Designing a nanobody against the YodL-like protein

A glutamate on one strand of this target, the YodL-like protein from Bacillaceae, lies within reach of four CDR2 side chains of the starting nanobody. Around it are nonpolar strand residues and scattered charges, with a helix near CDR3. All structures and binding outcomes here are predictions, and none has been tested experimentally.

Target sequence: MLKSKRLSWSALRKKDYEIALFQTEHPRDRKGYRMVYRGIINAESHFDVVTKVFKMFNIKDLIPKNYQGRTVMSGDIIMIVDHYEKKRYYRLQSGGWTEVNRLHVC

Starting nanobody: QVQLVESGGGLVRTGGSLRLSCAASGSSDIVLRTKWYRQAPGLQREWIATISFTGRTKYASSVEGRFTGSRENEETVYLYLNNLEPEDTAVYYCEVTFLLGDPPYWGQGTQVTVSS

The predicted pose of the binder on its target:
């Protein structure tokens, strides 16, 4: 899905982002996040990363075999580490992904 | 209280191999990154390897192809030292950065001695 054997405009601008997915025990909890997935997403932007992660964990055939979390839903947080080791956190809400600070995953 | 324990050093002959470990305990925080450094007598501390929380690795040119880092689990990272030469003799240190912690933590070091 994310791979192409031919170079394309999108492939030329893509880079690897290290990410973590955090979930609470219950979707409406406001604390008690735990890391349920860590991995690398090849993407062209943070928006592309979060879109790909949402698809990965909501399309049955794309879910990693050893994944122990739930599908990605409102309240879940993605941490993205960029090339310069800066970390950004995005929480899924009804209107999409909103940036939050790291204290939310404490 | 966070504790870092380096181990696996020792005396080995030229061409030998060792496995160093860096074990972090006493924290519920996630290890974001582990770096390995070494310091030979009279020299400045030299960065040699980085292992990220996803298992990505980077190496200094002086050790690339001979040393391999890997993450065993949340707490433990290994550094495999292969084809050792006397010039690899040093105290090896790990530096651990936690996701929510501010300053990195350092181990006390493990001595590696490579004889002819």
């Amino acid at each position: 899905m994310l791979k192409s054997k031919r170079l394309s405009w999108s492939a030329l601008r893509k880079k690897d982002y290290e990410i973590a997915l955090f979930q609470t025990e219950h979707p409406r909890d406001r604390k008690g996040y735990r890391m349920v997935y860590r991995g690398i997403i090849n993407a062209e932007s943070h928006f592309d990363v979060v879109t790909k992660v949402f698809k990965m964990f909501n399309i049955k055939d794309l879910i990693p075999k050893n994944y122990q979390g739930r599908t990605v839903m409102s309240g879940d947080i993605i941490m993205i580490v960029d090339h310069y080791e800066k970390k950004r956190y995005y929480r899924l809400q009804s209107g999409g992904w909103t940036e939050v600070n790291r204290l939310h995953v404490c | 209280q966070v504790q870092l324990v380096e181990s696996g050093g020792g005396l080995v002959r030229t061409g030998g191999s060792l496995r160093l470990s860096c074990a972090a305990s006493g924290s519920s925080d996630i290890v974001l990154r582990t770096k390995w450094y070494r310091q030979a007598p009279g020299l400045q501390r030299e960065w040699i390897a980085t292992i990220s929380f996803t298992g990505r690795t980077k190496y200094a040119s002086s050790v690339e192809g001979r040393f391999t880092g890997s993450r065993e689990n949340e707490e433990t990272v290994y550094l495999y030292l292969n084809n050792l030469e006397p010039e690899d003799t040093a105290v090896y240190y790990c530096e651990v950065t936690f996701l929510l912690g501010d300053p990195p933590y350092w181990g006390q070091g493990t001595q590696v001695t490579v004889s002819s």

Numbering runs sequentially along each chain, with no antibody scheme. Edited residues always belong to the nanobody, and each mutant is built on the current lead and compared with it.

1. R56L changes a CDR2 arginine that rests against target E18 and I40. The binder bearing it is predicted to stick better than the starting design. Leucine keeps both contacts. The arginine made no salt bridge with E18, so a compact nonpolar side chain probably suits I40 at little cost. This mutant becomes the current lead.

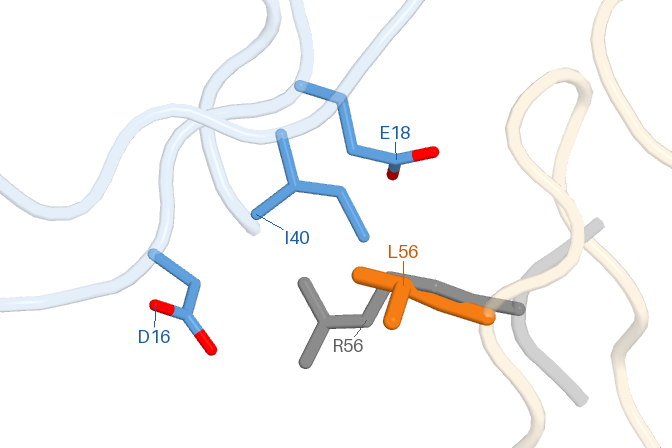
R56L beside target D16, E18 and I40, with the old side chain gray, the new one orange and target residues blue. Dashes in these pictures mark polar contacts in a single prediction; the description keeps to bonds found in a majority of the models.

2. F53Y/T54E edits two CDR2 neighbors. F53 touches target E18, I19, R38, M79 and V81, with a backbone hydrogen bond to R38, while T54 hydrogen-bonds to E18 and touches G39 and I40. Predicted binding is far worse than the current lead's, and no reliable pose emerges. A glutamate facing E18 or a buried hydroxyl could be responsible.

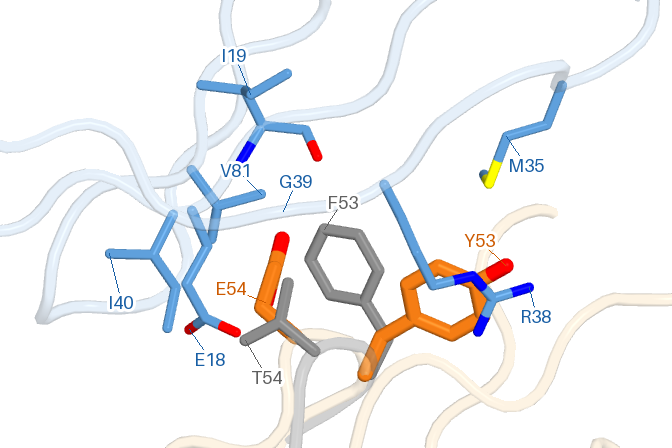
F53Y/T54E overlaid on the earlier pose, with target E18, I19, R38, I40 and V81.

3. L99Y replaces a CDR3 leucine lying against target F22 and M79. Put simply, it makes the modelled binder stick far less tightly. The model cannot place it with confidence, perhaps because tyrosine is too long or polar for this greasy spot.

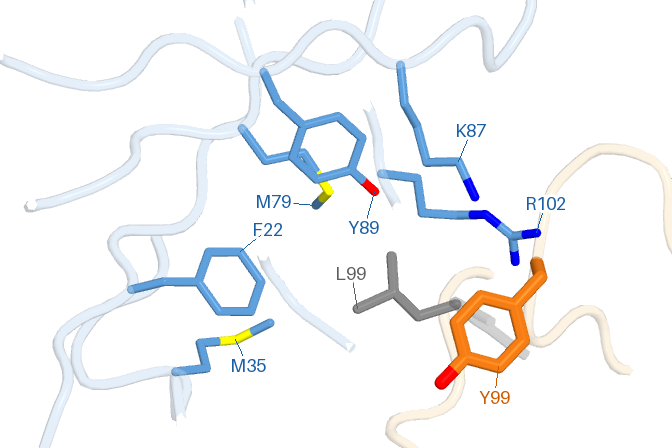
L99Y overlaid on the earlier pose, with target F22, M79, K87 and Y89.

4. I30R/R33L alters CDR1, where I30 touches target M35 and R33 forms a salt bridge with target E85. Our model suggests that the pair severely hinders recognition, leaving no dependable pose. The edits remove a salt bridge and put a positive charge near target R38, and either might hurt.

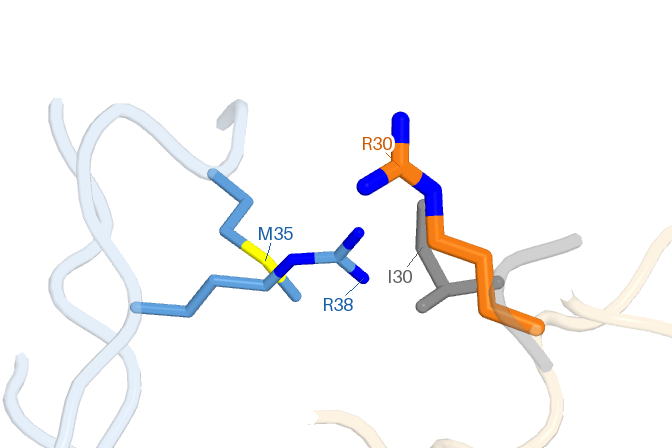
I30R from this pair, near target M35 and R38.

5. L32E/S52N replaces a CDR1 leucine that grazes target K87 and a CDR2 serine that hydrogen-bonds to target E18. Swap these in and the binder ends up weaker in the prediction. E32 makes a salt bridge with K87, binder F98 gains a backbone hydrogen bond to it, and N52 still bonds to E18. However, F53 loses target V81 and L100 loses target R102, so the polar gains may not repay the lost packing.

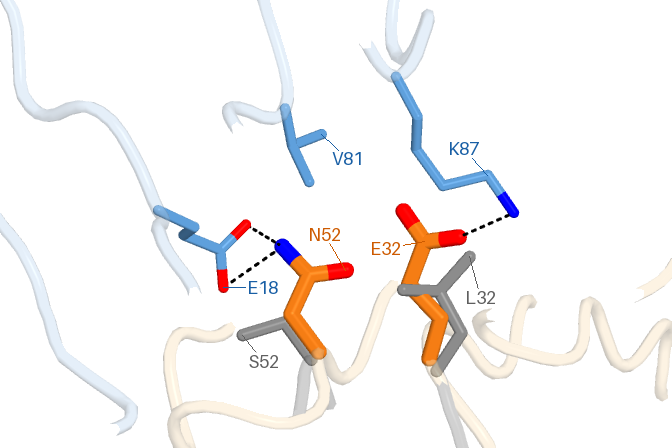
L32E/S52N with target E18, V81 and K87.

6. L56N changes the leucine now lying against target E18 and I40. In simulations, this mutant is predicted to bind far less favorably and finds no convincing pose. Asparagine is similar in size but polar, which suggests that I40 needs a nonpolar surface, as leucine and even arginine's long stem provide.

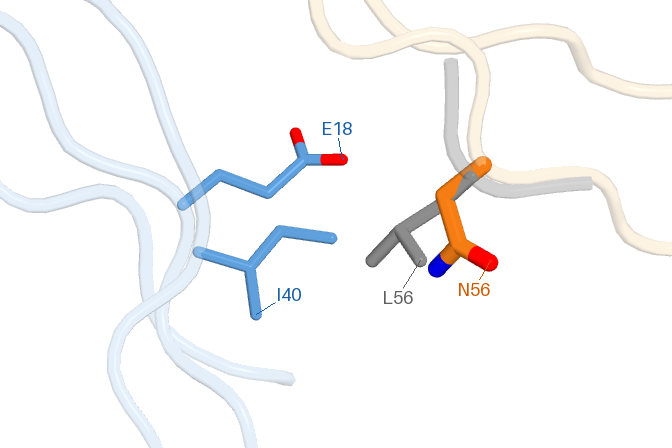
L56N beside target E18 and I40.

7. L32Q/S52H again replaces the light touch on target K87 and the hydrogen bond to target E18. The binder bearing both is predicted to stick far worse, with no trustworthy pose. Histidine may crowd E18, though glutamine's share cannot be separated out.

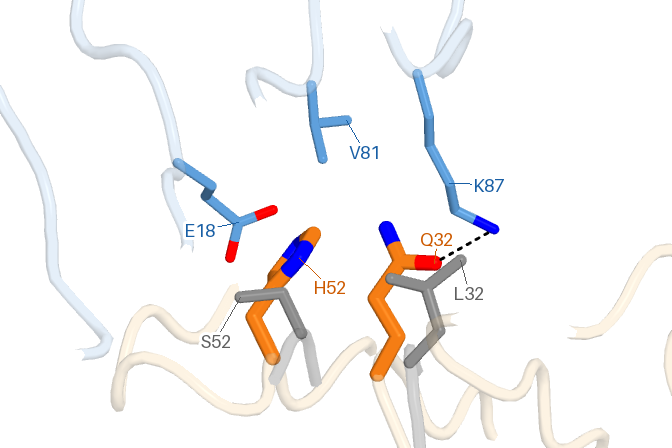
L32Q/S52H with target E18, V81 and K87.

8. F53Y/L100G changes the ring lying among target I19, M79 and V81, plus a CDR3 leucine that touches target R102 and bonds to it through the backbone. Computed binding is far worse, and the placement is uncertain. Both mutants with tyrosine at 53 lose their pose, casting suspicion on the hydroxyl, but glycine also removes packing and may loosen CDR3.

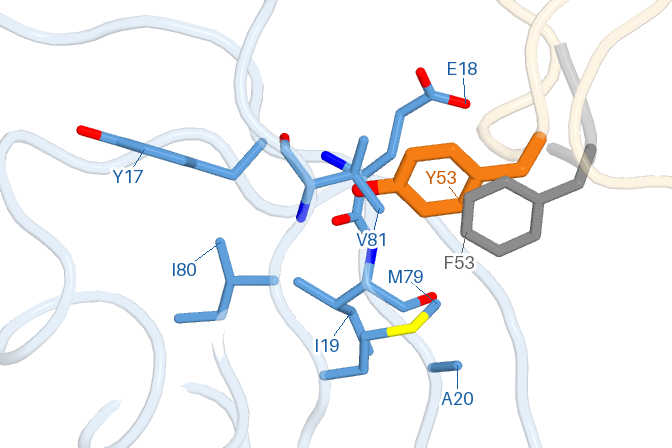
F53Y from this pair, overlaid on the earlier pose, with target I19, A20, M79 and V81.

9. F53M alone replaces that ring, which also touches target E18 and R38. It is predicted to make the binder stick less tightly. Methionine keeps E18, I19, M79 and the backbone bond to R38, but no longer packs against R38 or V81. Elsewhere, L32 settles against target K87 and L100 loses target R102. A flexible nonpolar chain seems to fill this space less fully than a ring.

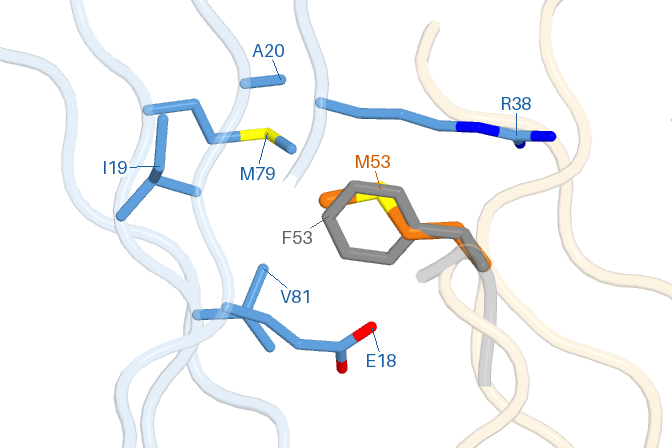
F53M with target E18, I19, R38, M79 and V81.

10. I30M/L100F edits the residues touching target M35 and R102, respectively. Our model suggests that the pair enhances recognition. M30 reaches target R38 as well as M35. F100 keeps the backbone bond to R102 while its ring lies against target V105 and C106, and L32 closes on target K87. Wider nonpolar coverage is the likely reason, though neither edit can claim it alone. This becomes the current lead.

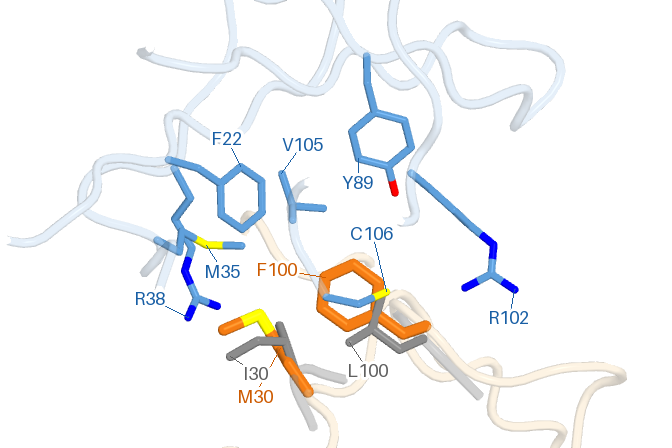
I30M/L100F with target M35, R38, R102, V105 and C106.

11. K35N/F53E replaces a CDR1 lysine salt-bridged to target E85 and the ring beside target I19, M79 and V81. Swap these in and the predicted binder is far weaker, without a settled pose. Burying a carboxylate near target E18 is probably costly, and the lost salt bridge may add to that.

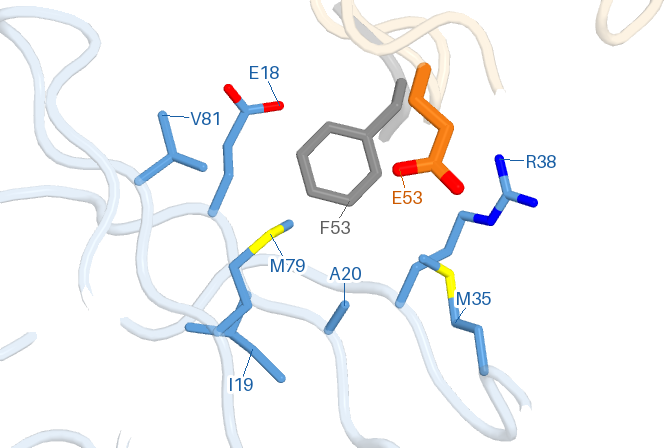
F53E from this pair, overlaid on the earlier pose, with target E18, I19, M79 and V81.

12. M30S shortens the side chain lying on target M35 and R38. In simulations, the mutant is predicted to bind less favorably. Serine only brushes those two. F53 trades target I19 for A20 and M35, and T54 adds a backbone bond to target E18, but this apparently cannot replace methionine's nonpolar reach.

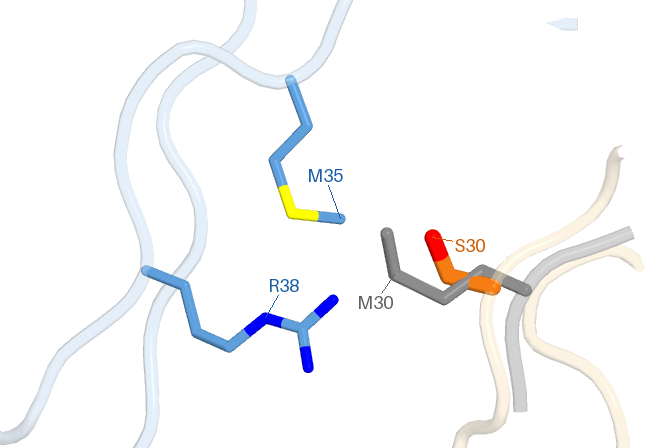
M30S near target M35 and R38.

13. L32I/D102N changes the leucine against target K87 and a CDR3 aspartate that skims target R102. The binder bearing them is predicted to stick far worse. I32 still touches K87, while N102 has no lasting contact. The salt bridge from binder K35 to target E85 goes, as do backbone bonds from L99 to K87 and F100 to R102. L99 gains packing on K87, but framework R71 nears the like-charged target R38. The edits may shift the whole binder, though the contacts do not show which is responsible.

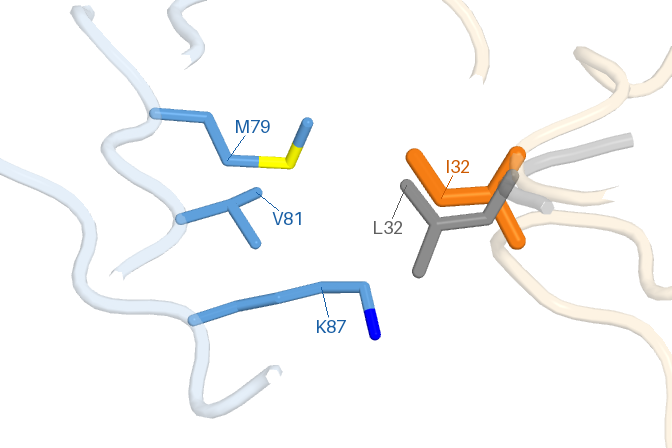
L32I from this pair, with target M79, V81 and K87.

14. L32I/F100N edits the contact with target K87 and the ring on target V105 and C106. Predicted binding is worse than the current lead's. I32 adds target M79 and L99 packs against K87, but N100 keeps only the backbone bond to target R102. Binder R33 stops packing on target E85, and salt bridges from binder K35 to E85 and framework E74 to target R38 disappear. Losing the ring plausibly matters, although L32I appears in two mutants predicted to be weaker.

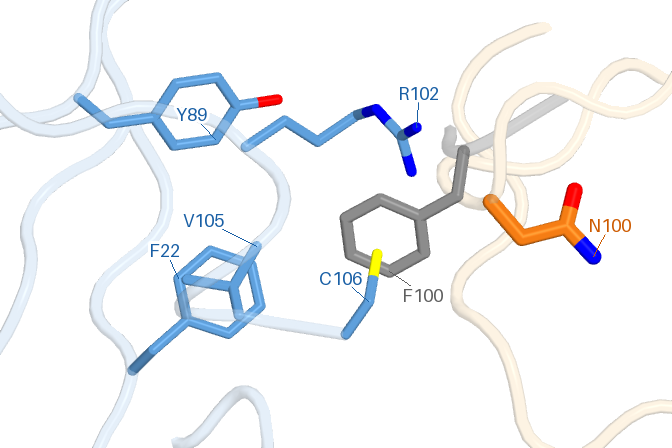
F100N from this pair, with target R102, V105 and C106.

15. L32F/S52G replaces the leucine on target K87 and the serine bonded to target E18. Together they make the modelled binder stick more tightly. F32 covers target V81 as well as K87. G52 hardly touches E18, but binder R33 now forms a salt bridge with it, and F53 adds target A20 and M35. Glycine may make room for R33 while the new ring extends the packing, but neither edit is tested alone. This becomes the current lead.

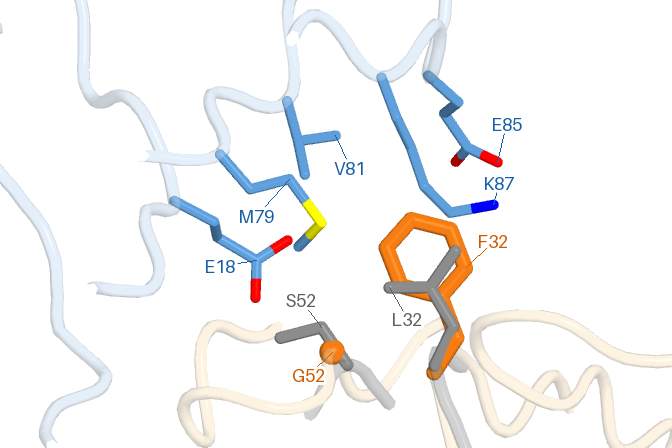
L32F/S52G with target E18, V81, E85 and K87.

16. F53K replaces the ring that now touches target E18, I19, A20, M35, R38 and M79. Our model suggests that it greatly hinders recognition, and no credible pose remains. Even with E18 nearby, a charge is probably unwelcome on this largely nonpolar patch.

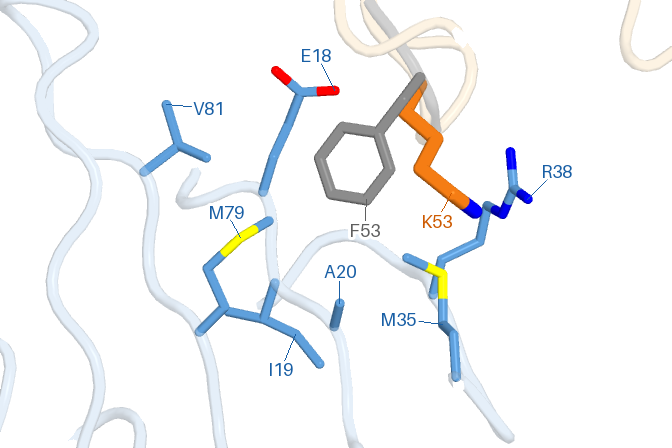
F53K overlaid on the earlier pose, with target E18, I19, A20, R38 and M79.

17. F32R/L56W changes the ring on target V81 and K87 and the leucine on target E18 and I40. Swap these in and the binder is computed to be far weaker, with its position unresolved. Arginine may repel K87, tryptophan may be too bulky, or both.

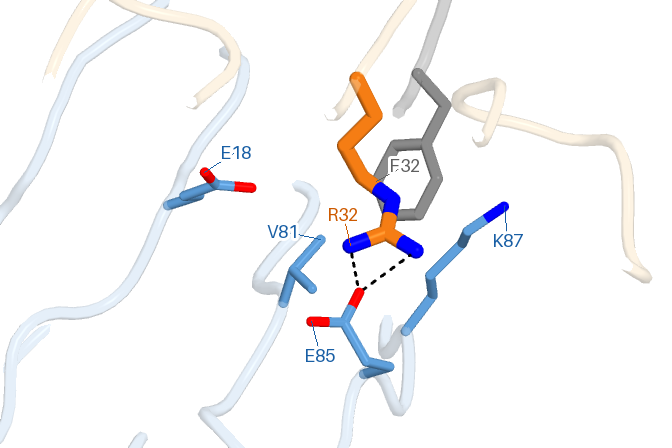
F32R from this pair, with target V81, E85 and K87.

The best design overall is mutant 15, carrying I30M/L32F/S52G/R56L/L100F. It has a confidently modelled interface and is predicted to bind far better than the start.

Final nanobody: QVQLVESGGGLVRTGGSLRLSCAASGSSDMVFRTKWYRQAPGLQREWIATIGFTGLTKYASSVEGRFTGSRENEETVYLYLNNLEPEDTAVYYCEVTFLFGDPPYWGQGTQVTVSS

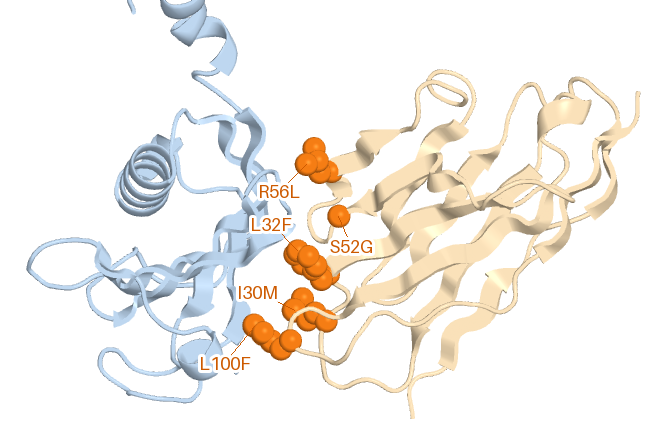
The final complex, with the target pale blue, the nanobody pale orange and side chains that differ from the start as orange spheres.

The predictions favor a broad nonpolar contact across the target's strands. Binder F53 is central, covering target I19, A20, M35 and M79, and no mutant replacing it does as well. Position 30 favors a long nonpolar chain against target M35, while leucine suits 56 against I40 and 99 against M79 and K87. Phenylalanines at 32, on target V81 and K87, and at 100, on target F22, Y89, V105 and C106, also appear favorable, as does glycine at 52, though each arrives with a second edit.

The favored polar contacts are salt bridges from binder R33 to target E18 and E85, K35 to E85 and E74 to R38, plus hydrogen bonds from T54 to E18 and from the backbones of F53 and L99. The predictions argue against charge at 53, small polar residues at 30 or 56, and tyrosine at 99. Paired edits also cast doubt on polar residues at 32 and larger ones at 52, and suggest that a new salt bridge may not be worth lost packing.